# Mutations in a helical minibinder against cytochrome b562

A lone tryptophan sat on a helix of the target, cytochrome b562 from Acinetobacter gerneri, and both helices of a 63-residue minibinder rested against it. All structures and outcomes here were computed predictions, and none came from an assay.

Target sequence: MKKILTCIVLSLSLNLGFSAHSFAGFYDMEDVEQHFNEYKKAKSADEALTALFHMKNATIDCWVNLPPKLNQLNQYDPKVLAYRATIDRLLEQVYLARQLVLDGKFNEAQKLAKKMEEIKKEGHKKFK

Starting binder: SSEEEEERDERLERLFRIFMKQVSEILKVLKNKDLSPEEYEVYVERLANAVKRFERIVRMILE

Folding the sequences together gives this model.
Amino acid sequence: MKKILTCIVLSLSLNLGFSAHSFAGFYDMEDVEQHFNEYKKAKSADEALTALFHMKNATIDCWVNLPPKLNQLNQYDPKVLAYRATIDRLLEQVYLARQLVLDGKFNEAQKLAKKMEEIKKEGHKKFK
Amino acid sequence: SSEEEEERDERLERLFRIFMKQVSEILKVLKNKDLSPEEYEVYVERLANAVKRFERIVRMILE
Repeated sequence: MKKILTCIVLSLSLNLGFSAHSFAGFYDMEDVEQHFNEYKKAKSADEALTALFHMKNATIDCWVNLPPKLNQLNQYDPKVLAYRATIDRLLEQVYLARQLVLDGKFNEAQKLAKKMEEIKKEGHKKFK
Repeated sequence: SSEEEEERDERLERLFRIFMKQVSEILKVLKNKDLSPEEYEVYVERLANAVKRFERIVRMILE
């Protein structure tokens, strides 16, 4: 417990020390958007996998770094639960797309972009 | 790169902090002997979901 708490405090201090600003979920949502656009424009498996890797990390950051409207609520507040459920749905699609690209099914992976866009737009509309 | 590994480690630590807070809060409620059967089931489900989600996202971060 004390060692885990010490690691958490040190990690938090480093994050604050590297940025004068709190890490807001709005910046993470913008990163998701950027990498989603890279995914849609990918012309090869390698480009798609790179975009999906960055999209995965940005999406996880959305999950851990709640946006300003939500970051002061209890973590079991219905709005926080709904937000994180939406993020979980996006993560699922990103991971399925990665599996399809690795399986040589690039066109099938690209078809998931429609679902990803629907989920992403839902998240922006409800929680931005 | 070492910057990507540092970001990954920070992501894991933030996730772990959230997970530990979820588990602690759920266990505190579950130790309350005044729970209705319905309340007990909600918090057991929350605990199971917290563990499942933590494992899944950790796997995604390490991959």

Residues below belong to the binder unless assigned to the target. Initially, Leu15 and Ile18 of helix 1 and Ile57 and Ile61 of helix 2 covered the target's hydrophobic patch of Ile60, Trp63 and Val64. Gln22, Glu25, Ile26 and Arg46 met the target loop bearing Gln75 and Tyr76, while arginines paired with target Asp61 and Asp88. Each design was made from, and compared with, the best so far, called the working design.

Design 1. Consider I18M/E25D: predicted affinity was lowered relative to the starting binder. On helix 1, Met18 still lay against target Trp63 and Val64, and the shorter Asp25 kept the hydrogen bond to target Gln75. However, the binder shifted. Glu7 gained a hydrogen bond to target Tyr27, but Arg14 lost one to target Asn65 and Leu15 left the hydrophobic patch, probably a poor exchange.

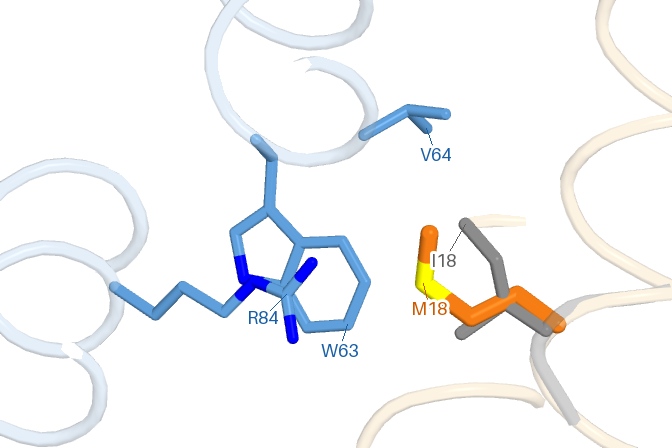
I18M near target Trp63, Val64 and Arg84, with the old binder overlaid on the new pose (old side chain gray, new orange, target residues blue). Dashes in these pictures mark polar contacts in a single prediction; some don't hold up in repeat predictions, and the text doesn't count them.

Design 2. For F16W/M60V, binding was expected to fall steeply, and no reliable complex emerged. Phe16 had made no lasting contact, whereas Met60 on helix 2 had lain against target Leu91 and Tyr95. A short, branched valine may not have reached them, although the added tryptophan could also have been responsible.

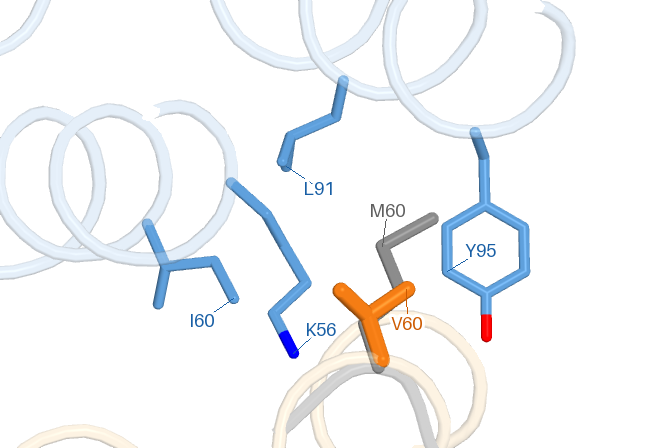
M60V overlaid on the earlier pose, near target Lys56, Leu91 and Tyr95.

Design 3. The predicted effect of E10D/E25R/R56M/M60R on binding was strongly detrimental. Glu10 had only grazed the target, but Glu25 had hydrogen-bonded to target Gln75, and Arg56 had formed a salt bridge with target Asp88 that methionine could not replace. With Met60 also changed and the binder's placement uncertain, no single mutation could be blamed.

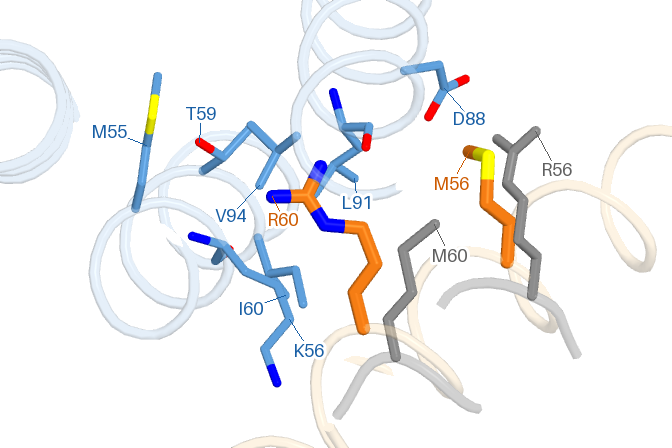
M60R and R56M overlaid on the earlier pose, near target Lys56, Asp88 and Leu91.

Design 4. The F16K/R17Y/K21I/R53Y variant, modelled with the target, seemed a much weaker binder and found no convincing position. The three helix 1 residues had made little contact. Arg53 on helix 2 had both leaned on target Trp63 and paired with target Asp88, and a rigid aromatic ring may have fitted that space poorly.

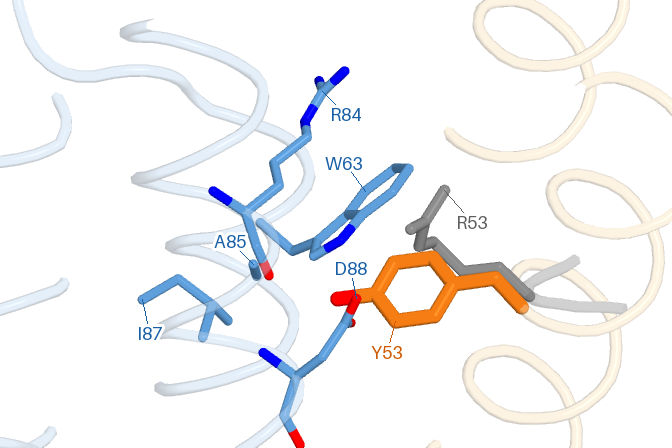
R53Y overlaid on the earlier pose, near target Trp63, Arg84 and Asp88.

Design 5. The R11Y/R53L mutant was predicted to bind far less avidly than the working design. It removed an arginine from each helix, the partners of target Asp61 and Asp88. Losing both salt bridges at once plausibly explained why the binder could not be placed reliably.

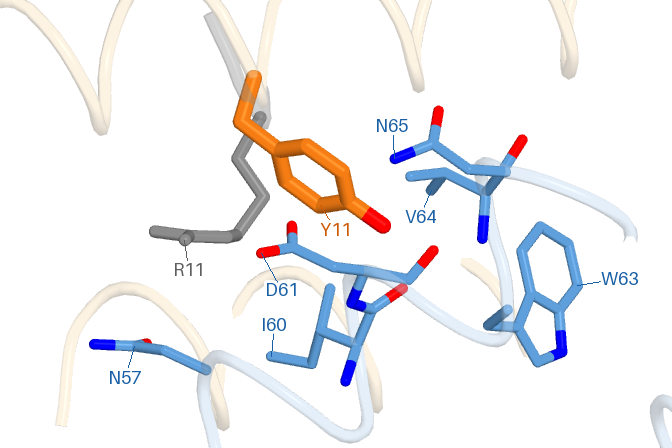
R11Y overlaid on the earlier pose, near target Asn57, Ile60 and Asp61.

Design 6. Following I57R/E63F, the binder was expected to bind much less tightly, and its position became uncertain. Ile57 had covered target Ile60 and Trp63, a surface probably ill suited to a charge. At the terminus, phenylalanine could reproduce neither Glu63's hydrogen bond to target Tyr95 nor its salt bridge to target Arg98.

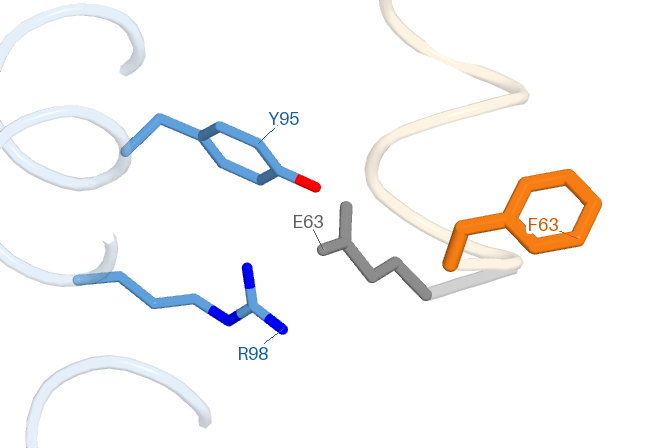
E63F overlaid on the earlier pose, near target Tyr95 and Arg98.

Design 7. Consider R14L/L15P/R17Q/E63M: computed affinity was greatly lowered, with no dependable complex. Proline replaced a leucine on the hydrophobic patch and may have disrupted helix 1. The polar side chains linking Arg14 to target Asn65, and Glu63 to target Tyr95 and Arg98, were also removed.

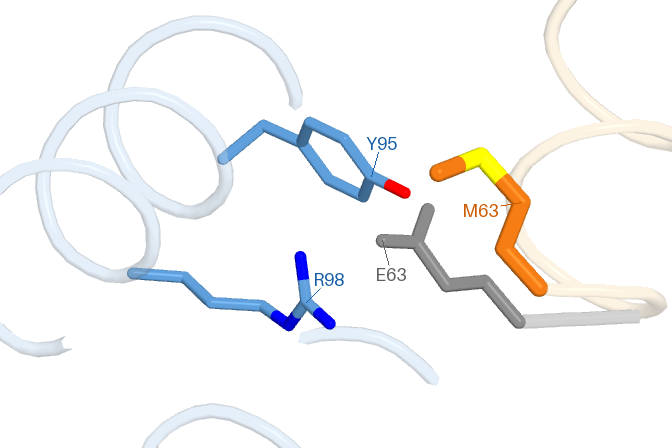
E63M overlaid on the earlier pose, near target Tyr95 and Arg98.

Design 8. For Q22H, binding was predicted to fall sharply. Gln22 on helix 1 had rested against target Gln75 and hydrogen-bonded to it. This mutation alone left the binding mode unresolved, suggesting that histidine's stiff ring was hard to accommodate beside the target loop.

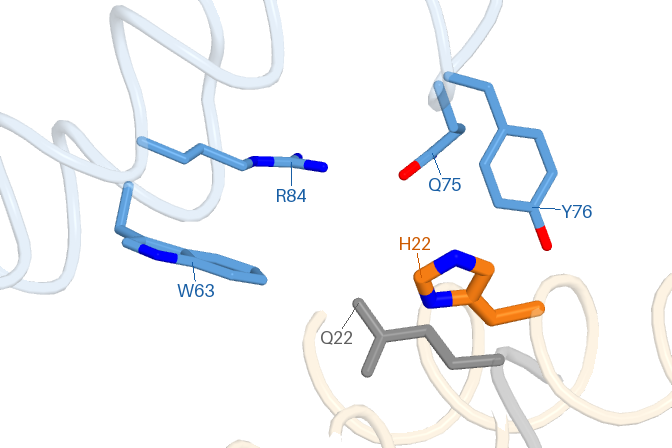
Q22H with target Trp63, Gln75, Tyr76 and Arg84.

Design 9. The computed effect of I26V on binding was favorable. Valine, one carbon smaller, kept this helix 1 position against target Tyr76. The binder shifted, bringing Glu25 onto the same ring while Gln22 and Glu25 lost their hydrogen bonds to target Gln75. Better seating around the tyrosine may have outweighed those losses. This became the working design.

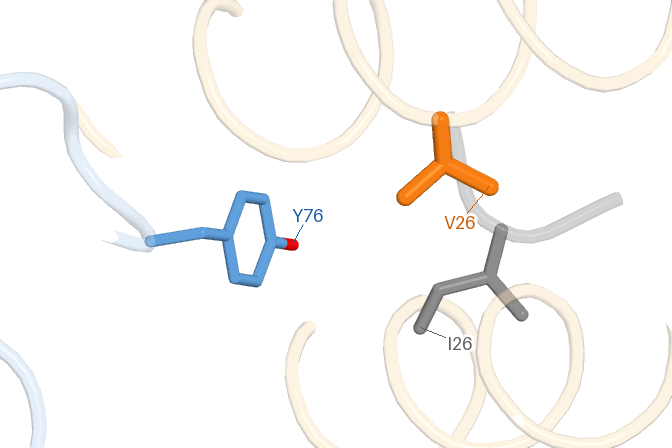
I26V beside target Tyr76.

Design 10. Modelled in complex, the E13Q/F54E variant appeared a far weaker binder, without a trustworthy placement. Glu13 had only brushed target Asn15 and Phe54 had no regular target partner, so contacts did not explain the result. A charge replacing Phe54 may have destabilized the binder's own fold.

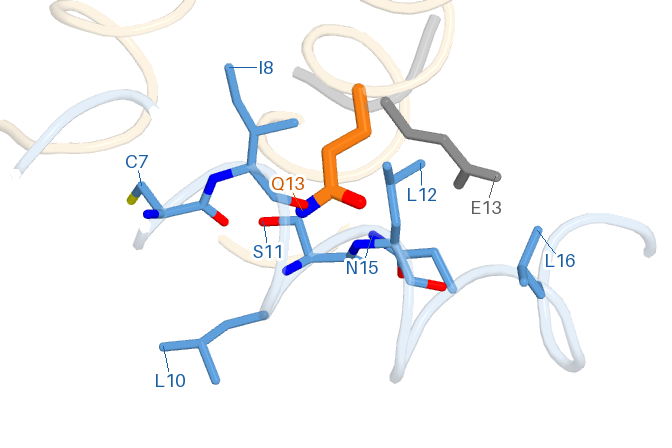
E13Q overlaid on the earlier pose, near target Leu12, Asn15 and Leu16.

Design 11. The E6N/V26R/R46L/A50P mutant was expected to bind much less avidly than the working design. Val26 and Arg46 had met target Tyr76 from separate helices, and both were replaced, while proline risked bending helix 2. Either disturbance could have accounted for the poorly defined complex.

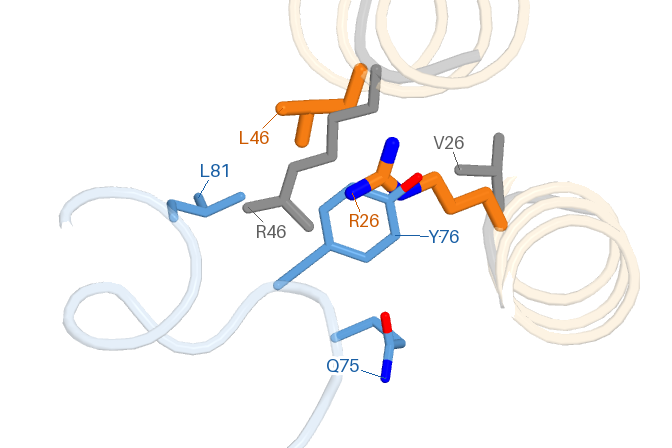
V26R and R46L overlaid on the earlier pose, near target Gln75, Tyr76 and Leu81.

Design 12. Following L15V/I18W/E25Q/E63F, the binder was predicted to hold the target far less tightly, in no clear orientation. Leu15 and Ile18 had shared target Trp63 and Val64, so shrinking one and enlarging the other may have spoiled the fit. Glu63's carboxylate was lost too, and the role of Gln25 could not be separated.

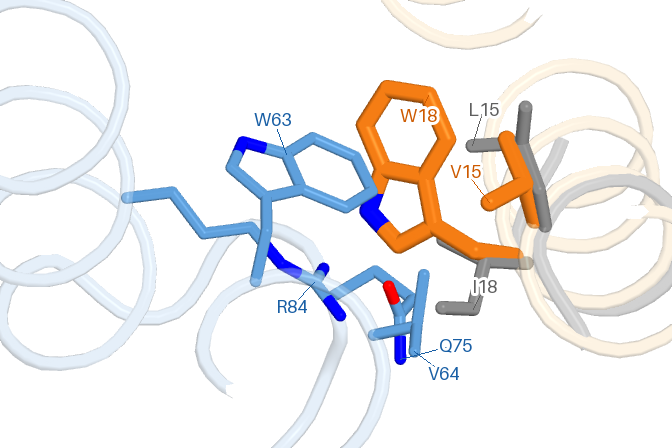
I18W and L15V overlaid on the earlier pose, near target Trp63, Val64 and Arg84.

Design 13. Consider D9E/E13L: predicted affinity was neither appreciably raised nor lowered. These helix 1 positions had made little contact. Now both touched target Leu12, Leu13 also reached target Leu16, and Glu10 met target Phe23. The extra contacts with the target's N-terminal stretch brought no evident benefit, and the mutations were not kept.

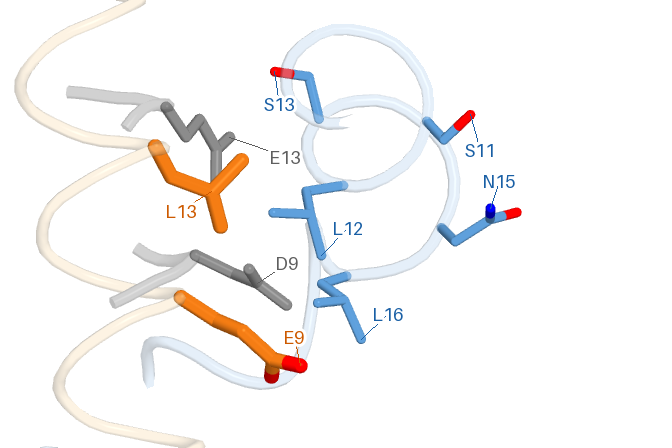
E13L and D9E with target Leu12, Asn15 and Leu16.

Design 14. For D9E/L12I/E25H/I57F, modelled binding fell steeply, leaving no credible arrangement. The first two mutations were conservative and peripheral. The others put rings where Glu25 had met target Tyr76 and Ile57 had met target Ile60 and Trp63, making crowding a plausible cause.

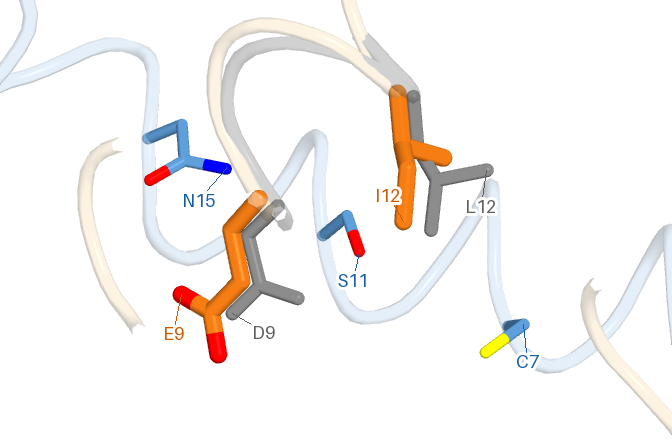
D9E and L12I overlaid on the earlier pose, near target Cys7, Ser11 and Asn15.

Design 15. The predicted effect of E25Q/I57L on binding was favorable. Glu25 had leaned on target Tyr76, whereas Gln25 hydrogen-bonded to target Asn74 and the backbone of target Gln75, perhaps because an amide can donate hydrogen bonds as well as accept them. Leu57 stayed on target Trp63 but left target Ile60. Arg14 traded target Val64 and Asn65 for a salt bridge with target Asp61. Both mutations were carried forward, their separate contributions unknown.

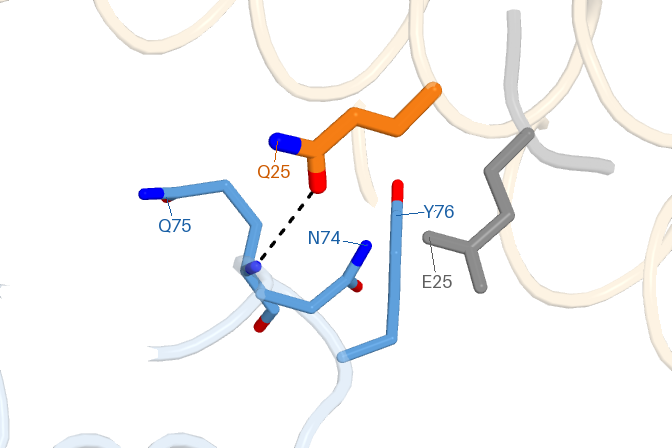
E25Q with target Asn74, Gln75 and Tyr76.

Design 16. The I18V/Q22S/R53N/M60R variant, modelled with the target, seemed a stronger binder. Val18 kept target Val64 but, like Leu15, lost target Trp63. Ser22 preserved the loop contacts, including a backbone hydrogen bond with target Tyr76. Asn53 stayed on target Trp63 while Arg56 took over the salt bridge to target Asp88. Arg60, long like methionine, still reached target Leu91 and Tyr95 and kept the backbone hydrogen bond with target Lys56. Glu63 lost its pairing with target Arg98. These contacts did not clearly explain the gain, though three smaller side chains may have eased the fit. All four mutations entered the working design.

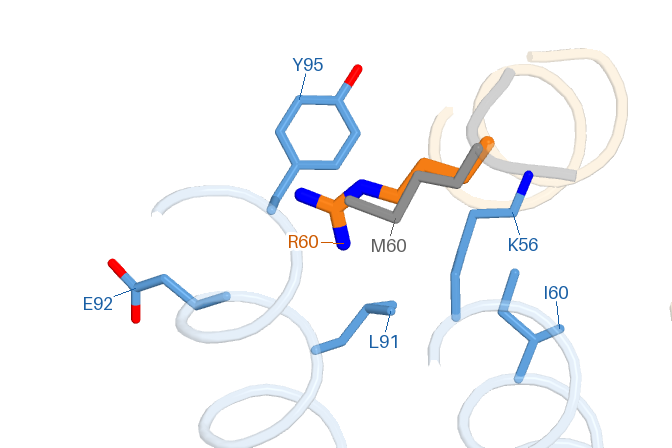
M60R with target Lys56, Leu91, Glu92 and Tyr95.

Design 17. The R8Q/L12D mutant was predicted to bind far less avidly, and its placement was unreliable. Neither original residue had consistently touched the target, so contacts offered no explanation. Aspartate, a poor helix former, may have unsettled helix 1.

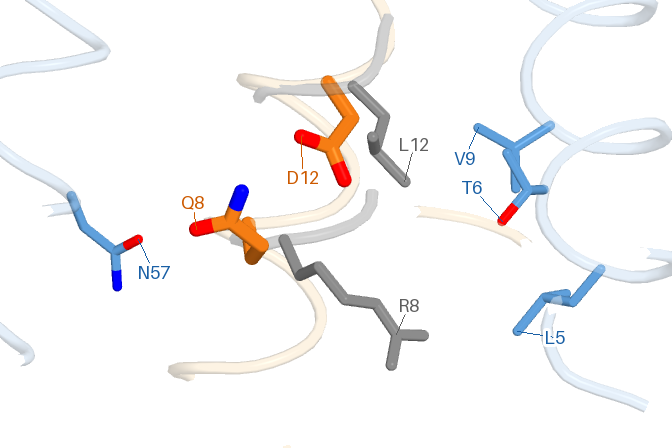
L12D and R8Q overlaid on the earlier pose, near target Leu5, Val9 and Asn57.

Design 18. Following F54L/L57F, the binder was expected to bind much less tightly, with no well-defined complex. Phenylalanine may have been too bulky where Leu57 had met target Trp63, as suspected in design 14. Changing Phe54 could equally have disturbed the binder's internal packing.

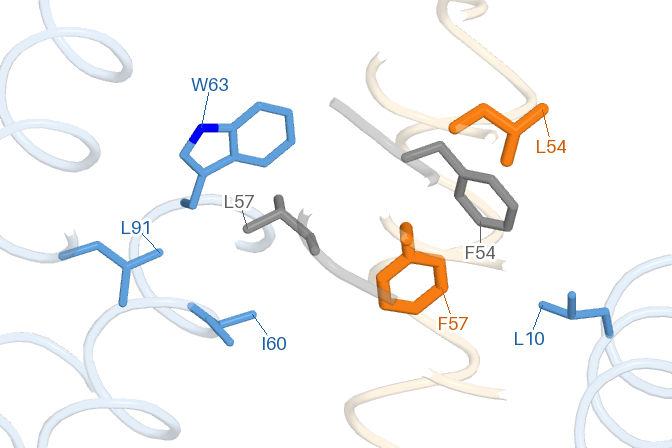
F54L and L57F overlaid on the earlier pose, near target Ile60, Trp63 and Leu91.

Design 16 was the best overall, carrying I18V/Q22S/E25Q/I26V/R53N/I57L/M60R. It was predicted to bind far better than the starting binder, and its interface was modelled with confidence.

Final binder: SSEEEEERDERLERLFRVFMKSVSQVLKVLKNKDLSPEEYEVYVERLANAVKNFERLVRRILE

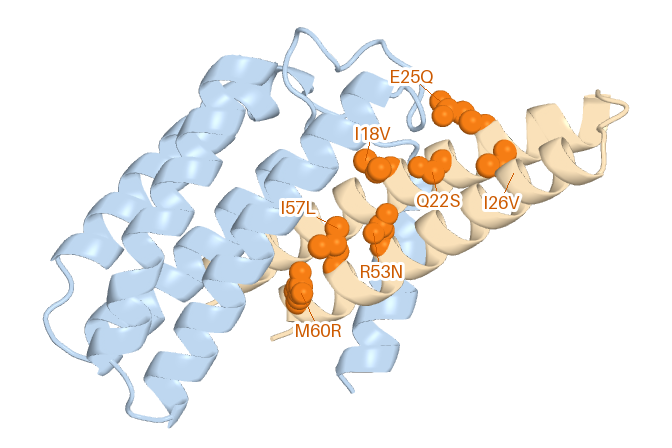
The final complex, with the target pale blue, the binder pale orange and side chains that differ from the start as orange spheres.

On the target's Ile60, Trp63 and Val64, the predictions favored modest aliphatic side chains at binder positions 15, 18, 57 and 61, with a compact asparagine at 53. At the target's Asn74 to Tyr76 loop, they favored small residues at binder positions 22 and 26 and an amide at 25, alongside Arg46. The preferred design also kept Arg11 and Arg56 opposite target Asp61 and Asp88, a long side chain at 60 across target Leu91 and Tyr95, and Glu63 hydrogen-bonded to that tyrosine.

The predictions most directly disfavored histidine at binder position 22. Other warnings came only from combined mutations: aromatic rings at 18, 53, 57 or 63, charges replacing hydrophobic residues at 12, 26, 54 or 57, and proline within either helix. These remained tentative, since E25Q and M60R each appeared in a design predicted to be far weaker before joining one predicted to be stronger.